# Nanobody edits against an Immunity protein 35 domain-containing protein

Target, a bacterial Immunity protein 35 domain-containing protein: MEYEVAKQRVHKFINDRFDSDDELIIEDEGIIETDFGWVFPYDSKKFLESGELIYASVGNAPIIFDNRDESIHITGTAHDVDYYINQHQEYYNPQS

Starting nanobody, numbered sequentially along the chain: EVQLVESGGGLVQAGGSLRLSCVASGITDGIKRMAWYRQPPGNERDWVATILYERTFYADSVKGRFTVSRDNAKNTLYLQMNSLEPEDTATYYCWDLFYGIWGQGTLVTVSS

The predicted pose of the binder on its target:
Amino acid sequence: MEYEVAKQRVHKFINDRFDSDDELIIEDEGIIETDFGWVFPYDSKKFLESGELIYASVGNAPIIFDNRDESIHITGTAHDVDYYINQHQEYYNPQS
Amino acid sequence: EVQLVESGGGLVQAGGSLRLSCVASGITDGIKRMAWYRQPPGNERDWVATILYERTFYADSVKGRFTVSRDNAKNTLYLQMNSLEPEDTATYYCWDLFYGIWGQGTLVTVSS
């Protein structure tokens, strides 16, 4: 799947799944390319445009898109993103 | 474990300058998303500045006077404060947006 299509799917996923008073958008500067796909961090549009913490999202764990099977996975906020990438690589194994 | 330690506060006369430091221990991939806040005596904590990767943001009250920067080799966030006014008197805190943690704060007093 093309990167821009995967990004659009994740954008729709976060806005469909999470209740937010503000639009959620992907933070482009934080996107990580991996062997299996991409990791998409996100936050409210207001926060990413203003830098003011009052608009910052809570519990906005980055989203893994696995391009091997087009699956979407929510990570966590208790560890850095590399922890979740490694955990995904170790424990998620799509059937090929 | 990630910890934030602010330093560089003190007493300065109006019109003067200070540089605050926030050392972030336990971060291995560099400072990416951090902010400065301040709490004036007897008041609520106010946002001062945010750094998000290569973008910087400032409260209107400090634009043109304050500059946020970082040195990832030292895991340190800086706040350069110029043209200080008595209204800048506060305890200054750094905050890491990803880990959701605060430092202990450093007191800045600007005498009139």

All structures and binding outcomes here were predicted by computation, not measured.

## 1. Positions 95 and 98

Changing tryptophan 95 to phenylalanine and phenylalanine 98 to leucine in CDR3 left predicted binding about the same. Neither this variant nor the starting design docked convincingly, so contacts offered no explanation. The starting design remained the running best.

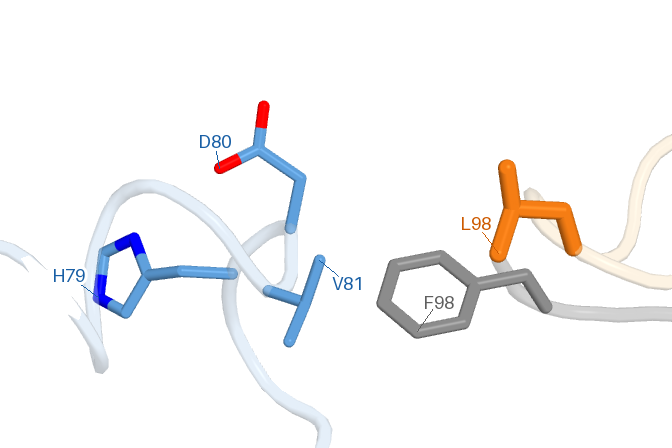
Phenylalanine 98 to leucine with target His79, Asp80 and Val81 (old side chain gray, new orange, target blue). Dashes in these pictures mark polar contacts in a single prediction; the text goes by what most predictions agree on, which may be fewer bonds.

## 2. Positions 29 and 55

Aspartate 29 to asparagine in CDR1, with arginine 55 to threonine in CDR2, gave a better predicted binder. A credible pose emerged, with Asn29 hydrogen-bonded to target Asp82 and Thr55 to target Glu29. Removing a negative charge near Asp82 may have eased repulsion, though the edits were not separated. Both were carried forward.

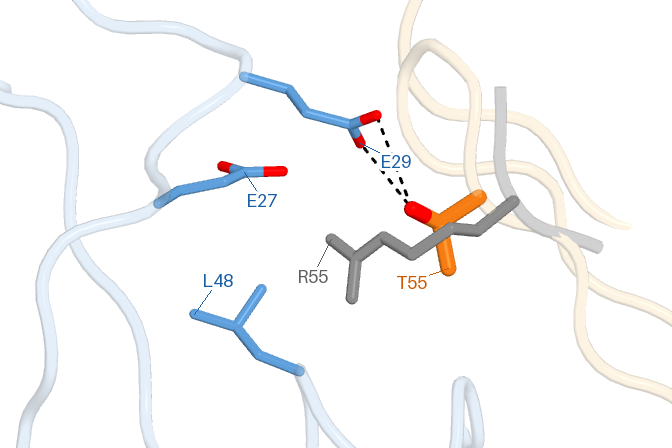
Arginine 55 to threonine with target Glu27, Glu29 and Leu48.

## 3. Positions 53 and 98

Tyrosine 53 to arginine and phenylalanine 98 to asparagine were predicted to destabilize the complex greatly. Tyr53 had rested against target Glu27, Glu29 and Gly30, and Phe98 against target His79 and Asp80. Without these rings, no reliable pose remained.

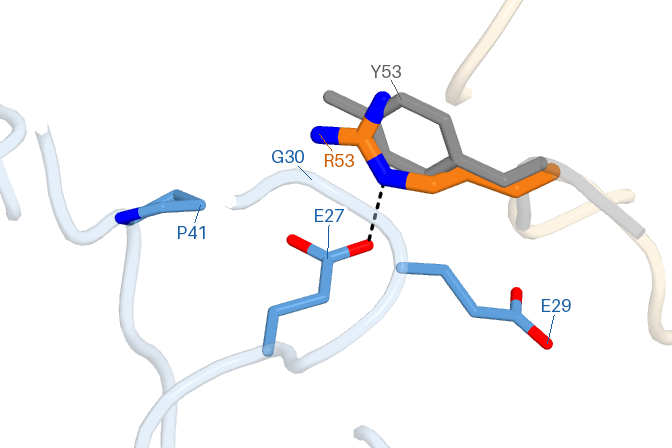
Tyrosine 53 to arginine with target Glu27, Glu29, Gly30 and Pro41.

## 4. Positions 33, 57 and 97

Together, arginine 33 to histidine, phenylalanine 57 to arginine and leucine 97 to arginine were expected to enhance affinity. Arg33 had formed salt bridges with target Glu27 and Asp43, which His33 only grazed. Arg97 took over the Asp43 bridge and lay against target Phe47, Ala56 and Asn60, whereas Leu97 had packed against Phe47 and Leu53.

Phe57 had covered target Glu49, Ser50 and Gly51; Arg57 instead hydrogen-bonded to the backbone of target Leu48 and Glu49. Both new arginines thus combined packing with polar bonds, a plausible source of the gain. All three edits entered the running best.

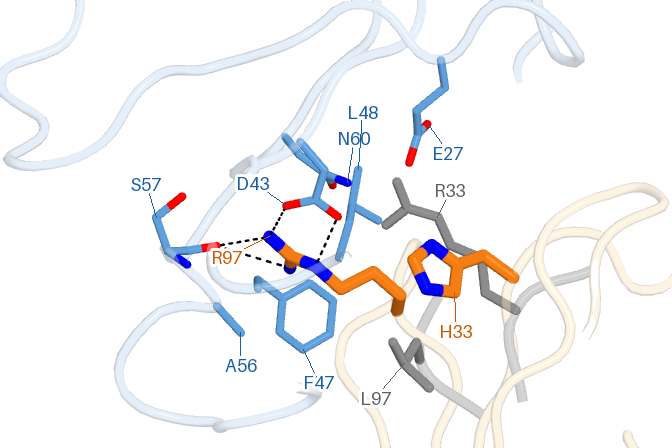
Leucine 97 to arginine and arginine 33 to histidine with target Glu27, Asp43, Phe47, Leu48 and Asn60.

## 5. Positions 31 and 98

Isoleucine 31 to leucine plus phenylalanine 98 to proline was expected to help, and both edits were kept. Neither residue at 31 touched the target consistently, and both residues at 98 only brushed target Asn60 and Thr77. The benefit was perhaps indirect, through loop shape: binder His33 now packed against target Phe47, and binder Tyr99 against target Ala78.

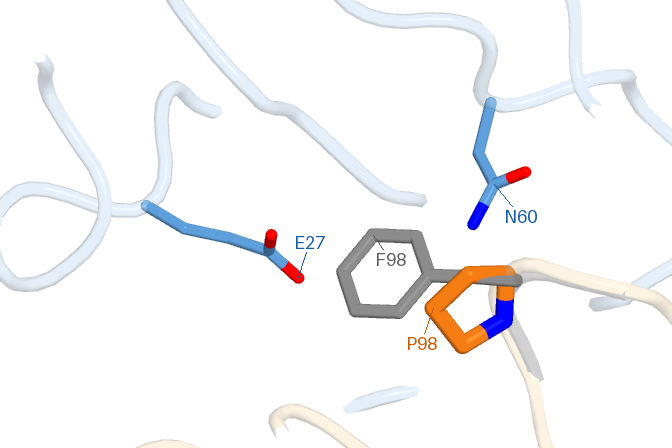
Phenylalanine 98 to proline with target Glu27 and Asn60.

## 6. Position 55

Returning threonine 55 to arginine produced a much poorer predicted binder. Thr55 had hydrogen-bonded to target Glu29, and the variant had no dependable pose. Despite its complementary charge, arginine was probably too long for a place suited to a short hydroxyl side chain.

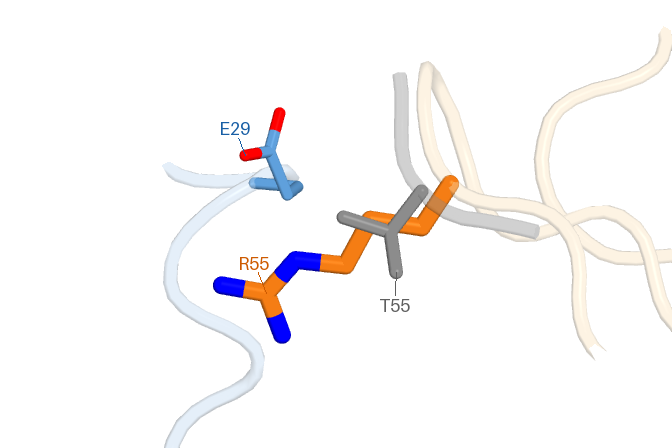
Threonine 55 to arginine with target Glu29.

## 7. Positions 33 and 54

Histidine 33 to methionine with glutamate 54 to tyrosine was expected to hurt badly. Met33 kept the packing against target Phe47 and added Leu48, but Tyr54 lacked the backbone hydrogen bond from Glu54 to target Glu29. Binder Thr28 also lost its backbone bond to target Asp80, suggesting that the loops had shifted.

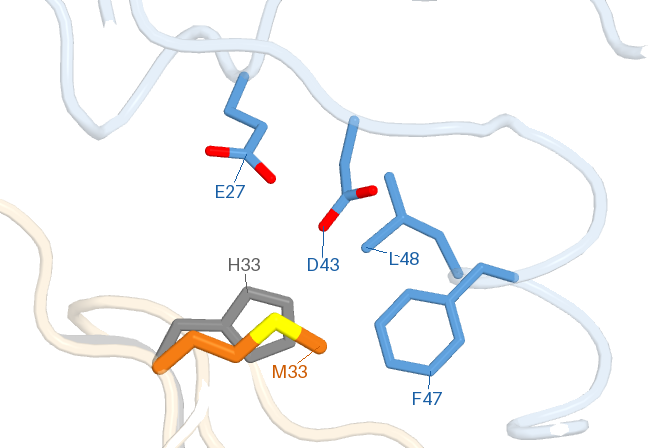
Histidine 33 to methionine with target Glu27, Asp43, Phe47 and Leu48.

## 8. Positions 28 and 57

Threonine 28 to histidine and arginine 57 to valine were expected to reduce affinity sharply, and docking became uncertain. Thr28 had bonded to target Asp80 through both side chain and backbone. Valine could not reproduce the bonds from Arg57 to the target backbone at Leu48 and Glu49. Either edit could have been responsible.

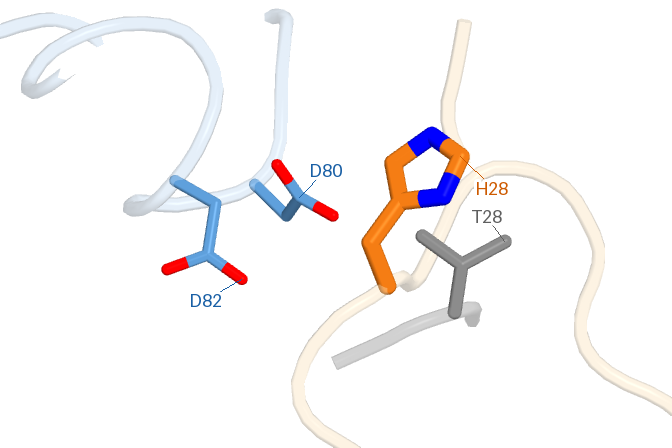
Threonine 28 to histidine with target Asp80 and Asp82.

## 9. Positions 29 and 53

With asparagine 29 to tyrosine and tyrosine 53 to asparagine, the variant was a far poorer predicted binder and lacked a credible pose. Asn29 had sat against target Asp80 and Asp82, where a ring may have been too bulky. Asn53 offered less surface than tyrosine to target Glu27, Glu29 and Gly30.

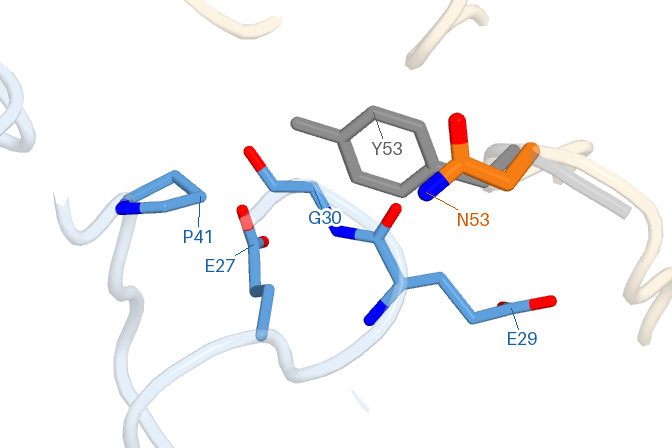
Tyrosine 53 to asparagine, overlaid on the earlier pose, with target Glu27, Glu29, Gly30 and Pro41.

## 10. Positions 27 and 52

Isoleucine 27 to proline and leucine 52 to asparagine were predicted to destabilize the complex severely. Both original residues had made only glancing contacts. Pro27 made no steady contact, while Asn52 gained a hydrogen bond to target Glu27. That bond apparently could not offset losing those from binder Thr28 to target Asp80 and from binder Glu54 to target Glu29.

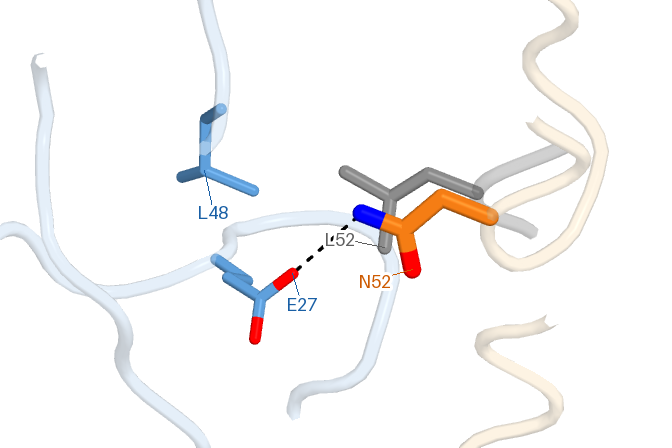
Leucine 52 to asparagine with target Glu27 and Leu48.

## 11. Position 27

Isoleucine 27 to glutamate was predicted to stabilize the complex. Where isoleucine had skimmed target Asp80, glutamate packed against and hydrogen-bonded to target His79. Binder Lys32 gained a salt bridge to Asp80, while binder Thr28 lost its bonds there and binder His33 its packing on target Phe47. The exchange evidently paid off in the model, and this variant became the running best.

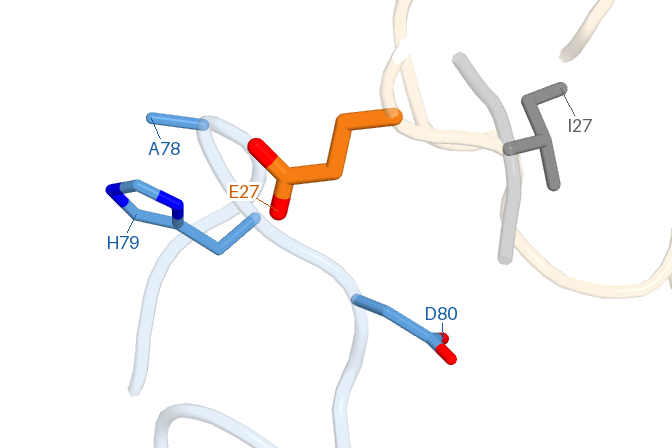
Isoleucine 27 to glutamate, with the old binder overlaid on the new pose, beside target Ala78, His79 and Asp80.

## 12. Position 53

On its own, tyrosine 53 to asparagine was expected to hurt greatly. The ring had covered target Glu29 and Gly30, and no reliable pose survived its removal. Glycine leaves the backbone exposed, which likely suited a flat ring better than a small amide.

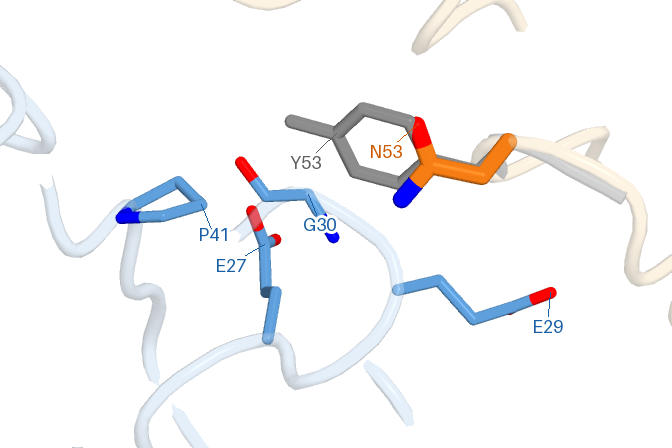
Tyrosine 53 to asparagine, overlaid on the earlier pose, with target Glu27, Glu29, Gly30 and Pro41.

## 13. Position 97

Arginine 97 to serine made a much poorer predicted binder, with no convincing pose. Arg97 had bridged to target Asp43, packed against Phe47, Ala56 and Asn60, and bonded to the backbone of Ala56 and Val58. Serine presumably lacked both the reach and the charge for this role.

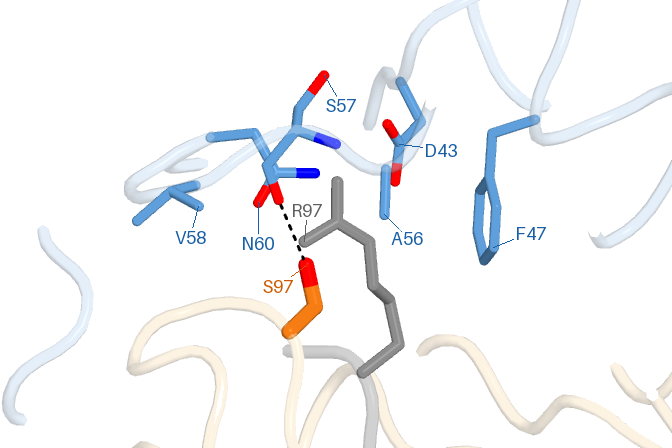
Arginine 97 to serine with target Asp43, Phe47, Ala56, Val58 and Asn60.

## 14. Positions 57 and 99

Arginine 57 to methionine, paired with tyrosine 99 to arginine, was expected to reduce affinity steeply. Methionine could not donate arginine's hydrogen bonds to the target backbone at Leu48 and Glu49. Tyr99 had packed against target His79 and bonded to the Asp80 backbone. The pose became unreliable, with neither edit singled out.

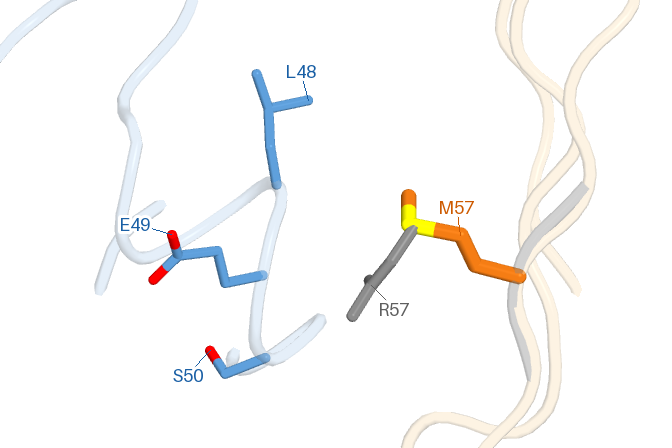
Arginine 57 to methionine, overlaid on the earlier pose, with target Leu48, Glu49 and Ser50.

## 15. Positions 27, 53 and 54

Combining glutamate 27 to glutamine, tyrosine 53 to tryptophan and glutamate 54 to arginine was predicted to destabilize the complex strongly. The old residues had engaged target His79 (from position 27) and Glu29 (from 53 and 54). No trustworthy pose remained, so even with a ring at 53 this combination was not tolerated.

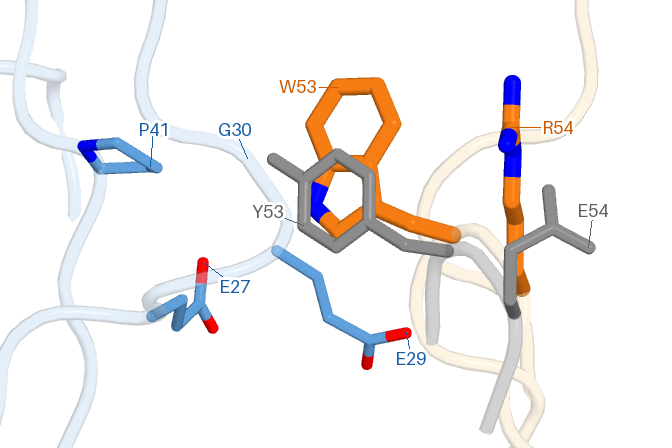
Tyrosine 53 to tryptophan and glutamate 54 to arginine, overlaid on the earlier pose, with target Glu27, Glu29, Gly30 and Pro41.

## 16. Positions 52 and 57

Leucine 52 to arginine and arginine 57 to tryptophan yielded a far poorer predicted binder that did not dock clearly. Leu52 had only brushed target Glu27, Glu29 and Leu48. Tryptophan probably could not match arginine's bonds to the target backbone at Leu48 and Glu49, though Arg52 may also have interfered.

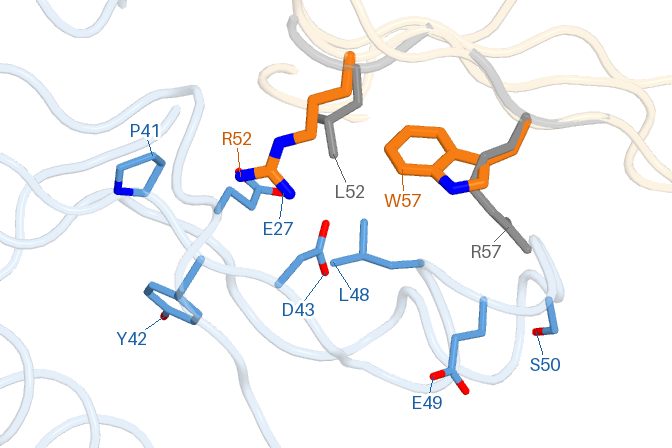
Arginine 57 to tryptophan and leucine 52 to arginine, overlaid on the earlier pose, with target Glu27, Asp43, Leu48 and Glu49.

## 17. Position 32

Lysine 32 to glutamine was expected to hurt substantially, leaving no dependable pose. Lysine had formed a salt bridge with target Asp80. Glutamine is polar but neutral, so the charge likely mattered.

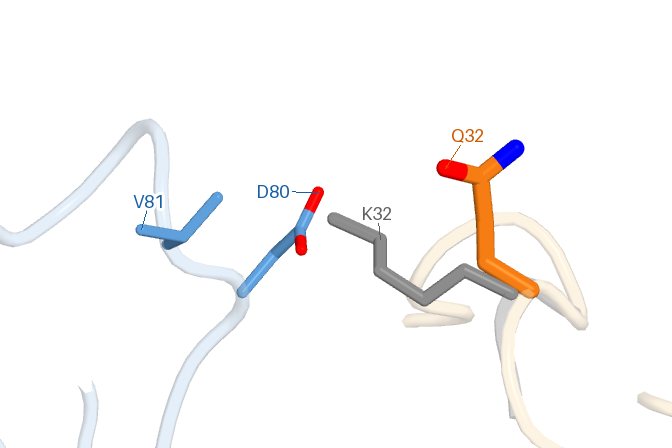
Lysine 32 to glutamine, overlaid on the earlier pose, with target Asp80 and Val81.

## 18. Positions 52 and 97

Leucine 52 to arginine with arginine 97 to lysine was expected to reduce affinity greatly. Arg52 gained a salt bridge to target Glu27. Lys97 kept the target's Asp43 and Phe47 but lost Ala56 and Asn60, and bonded to the backbone of Ser57 instead of Ala56 and Val58. Binder Glu54 also lost its bond to target Glu29. The extra salt bridge apparently did not compensate.

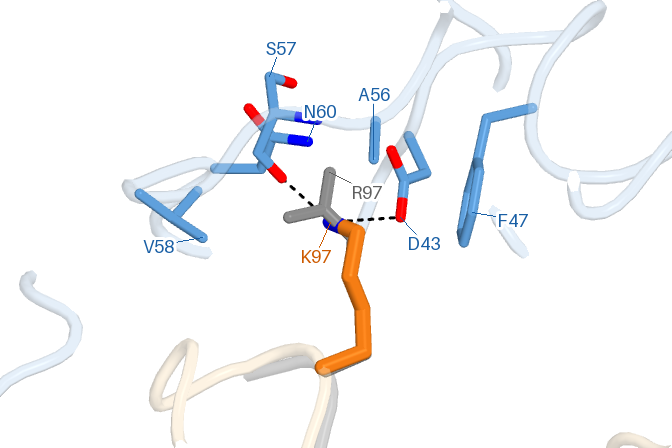
Arginine 97 to lysine with target Asp43, Phe47, Ala56, Ser57, Val58 and Asn60.

## What the target favors

Variant 11 was the overall best, a far better predicted binder than the start, with a confidently modelled interface.

Final sequence: EVQLVESGGGLVQAGGSLRLSCVASGETNGLKHMAWYRQPPGNERDWVATILYETTRYADSVKGRFTVSRDNAKNTLYLQMNSLEPEDTATYYCWDRPYGIWGQGTLVTVSS

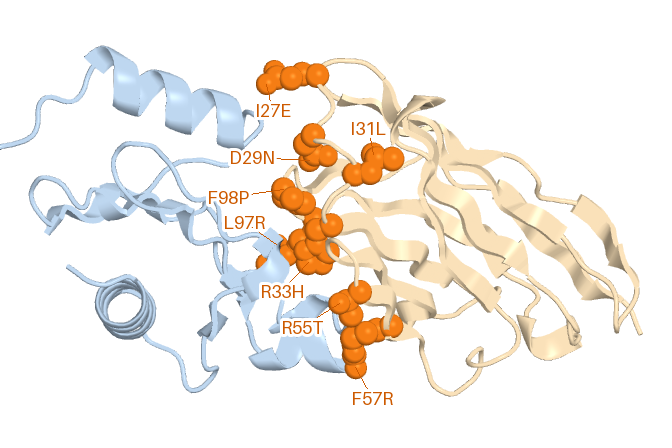
The final complex, with the target pale blue, the binder pale orange and side chains differing from the start as orange spheres.

The predictions favor a long, positive arginine at binder position 97, reaching target Asp43 and Phe47, and lysine at 32 against target Asp80. They also favor Glu27 beside target His79, and a Tyr53 ring and short, polar Thr55 at target Glu29. Single edits support each of these choices.

Arg57, bonding to the target backbone at Leu48 and Glu49, and Tyr99, against target His79, also carried the interface, but were changed only alongside other edits. The binder's aromatic Tyr37, Trp47, Trp95 and Trp102 together covered target Phe47, Ser50, Gly51, Leu53 and Ala56.

The predictions argue against shrinking binder residues 53 or 97, neutralizing 32, or adding positive charge simply because the target is acidic. Arginine at 55 fared poorly, as did every combination placing it at 52, 53, 54 or 99. Each modelled pose that lost the backbone bond from binder residue 54 to target Glu29 was also much poorer, whatever contacts it gained.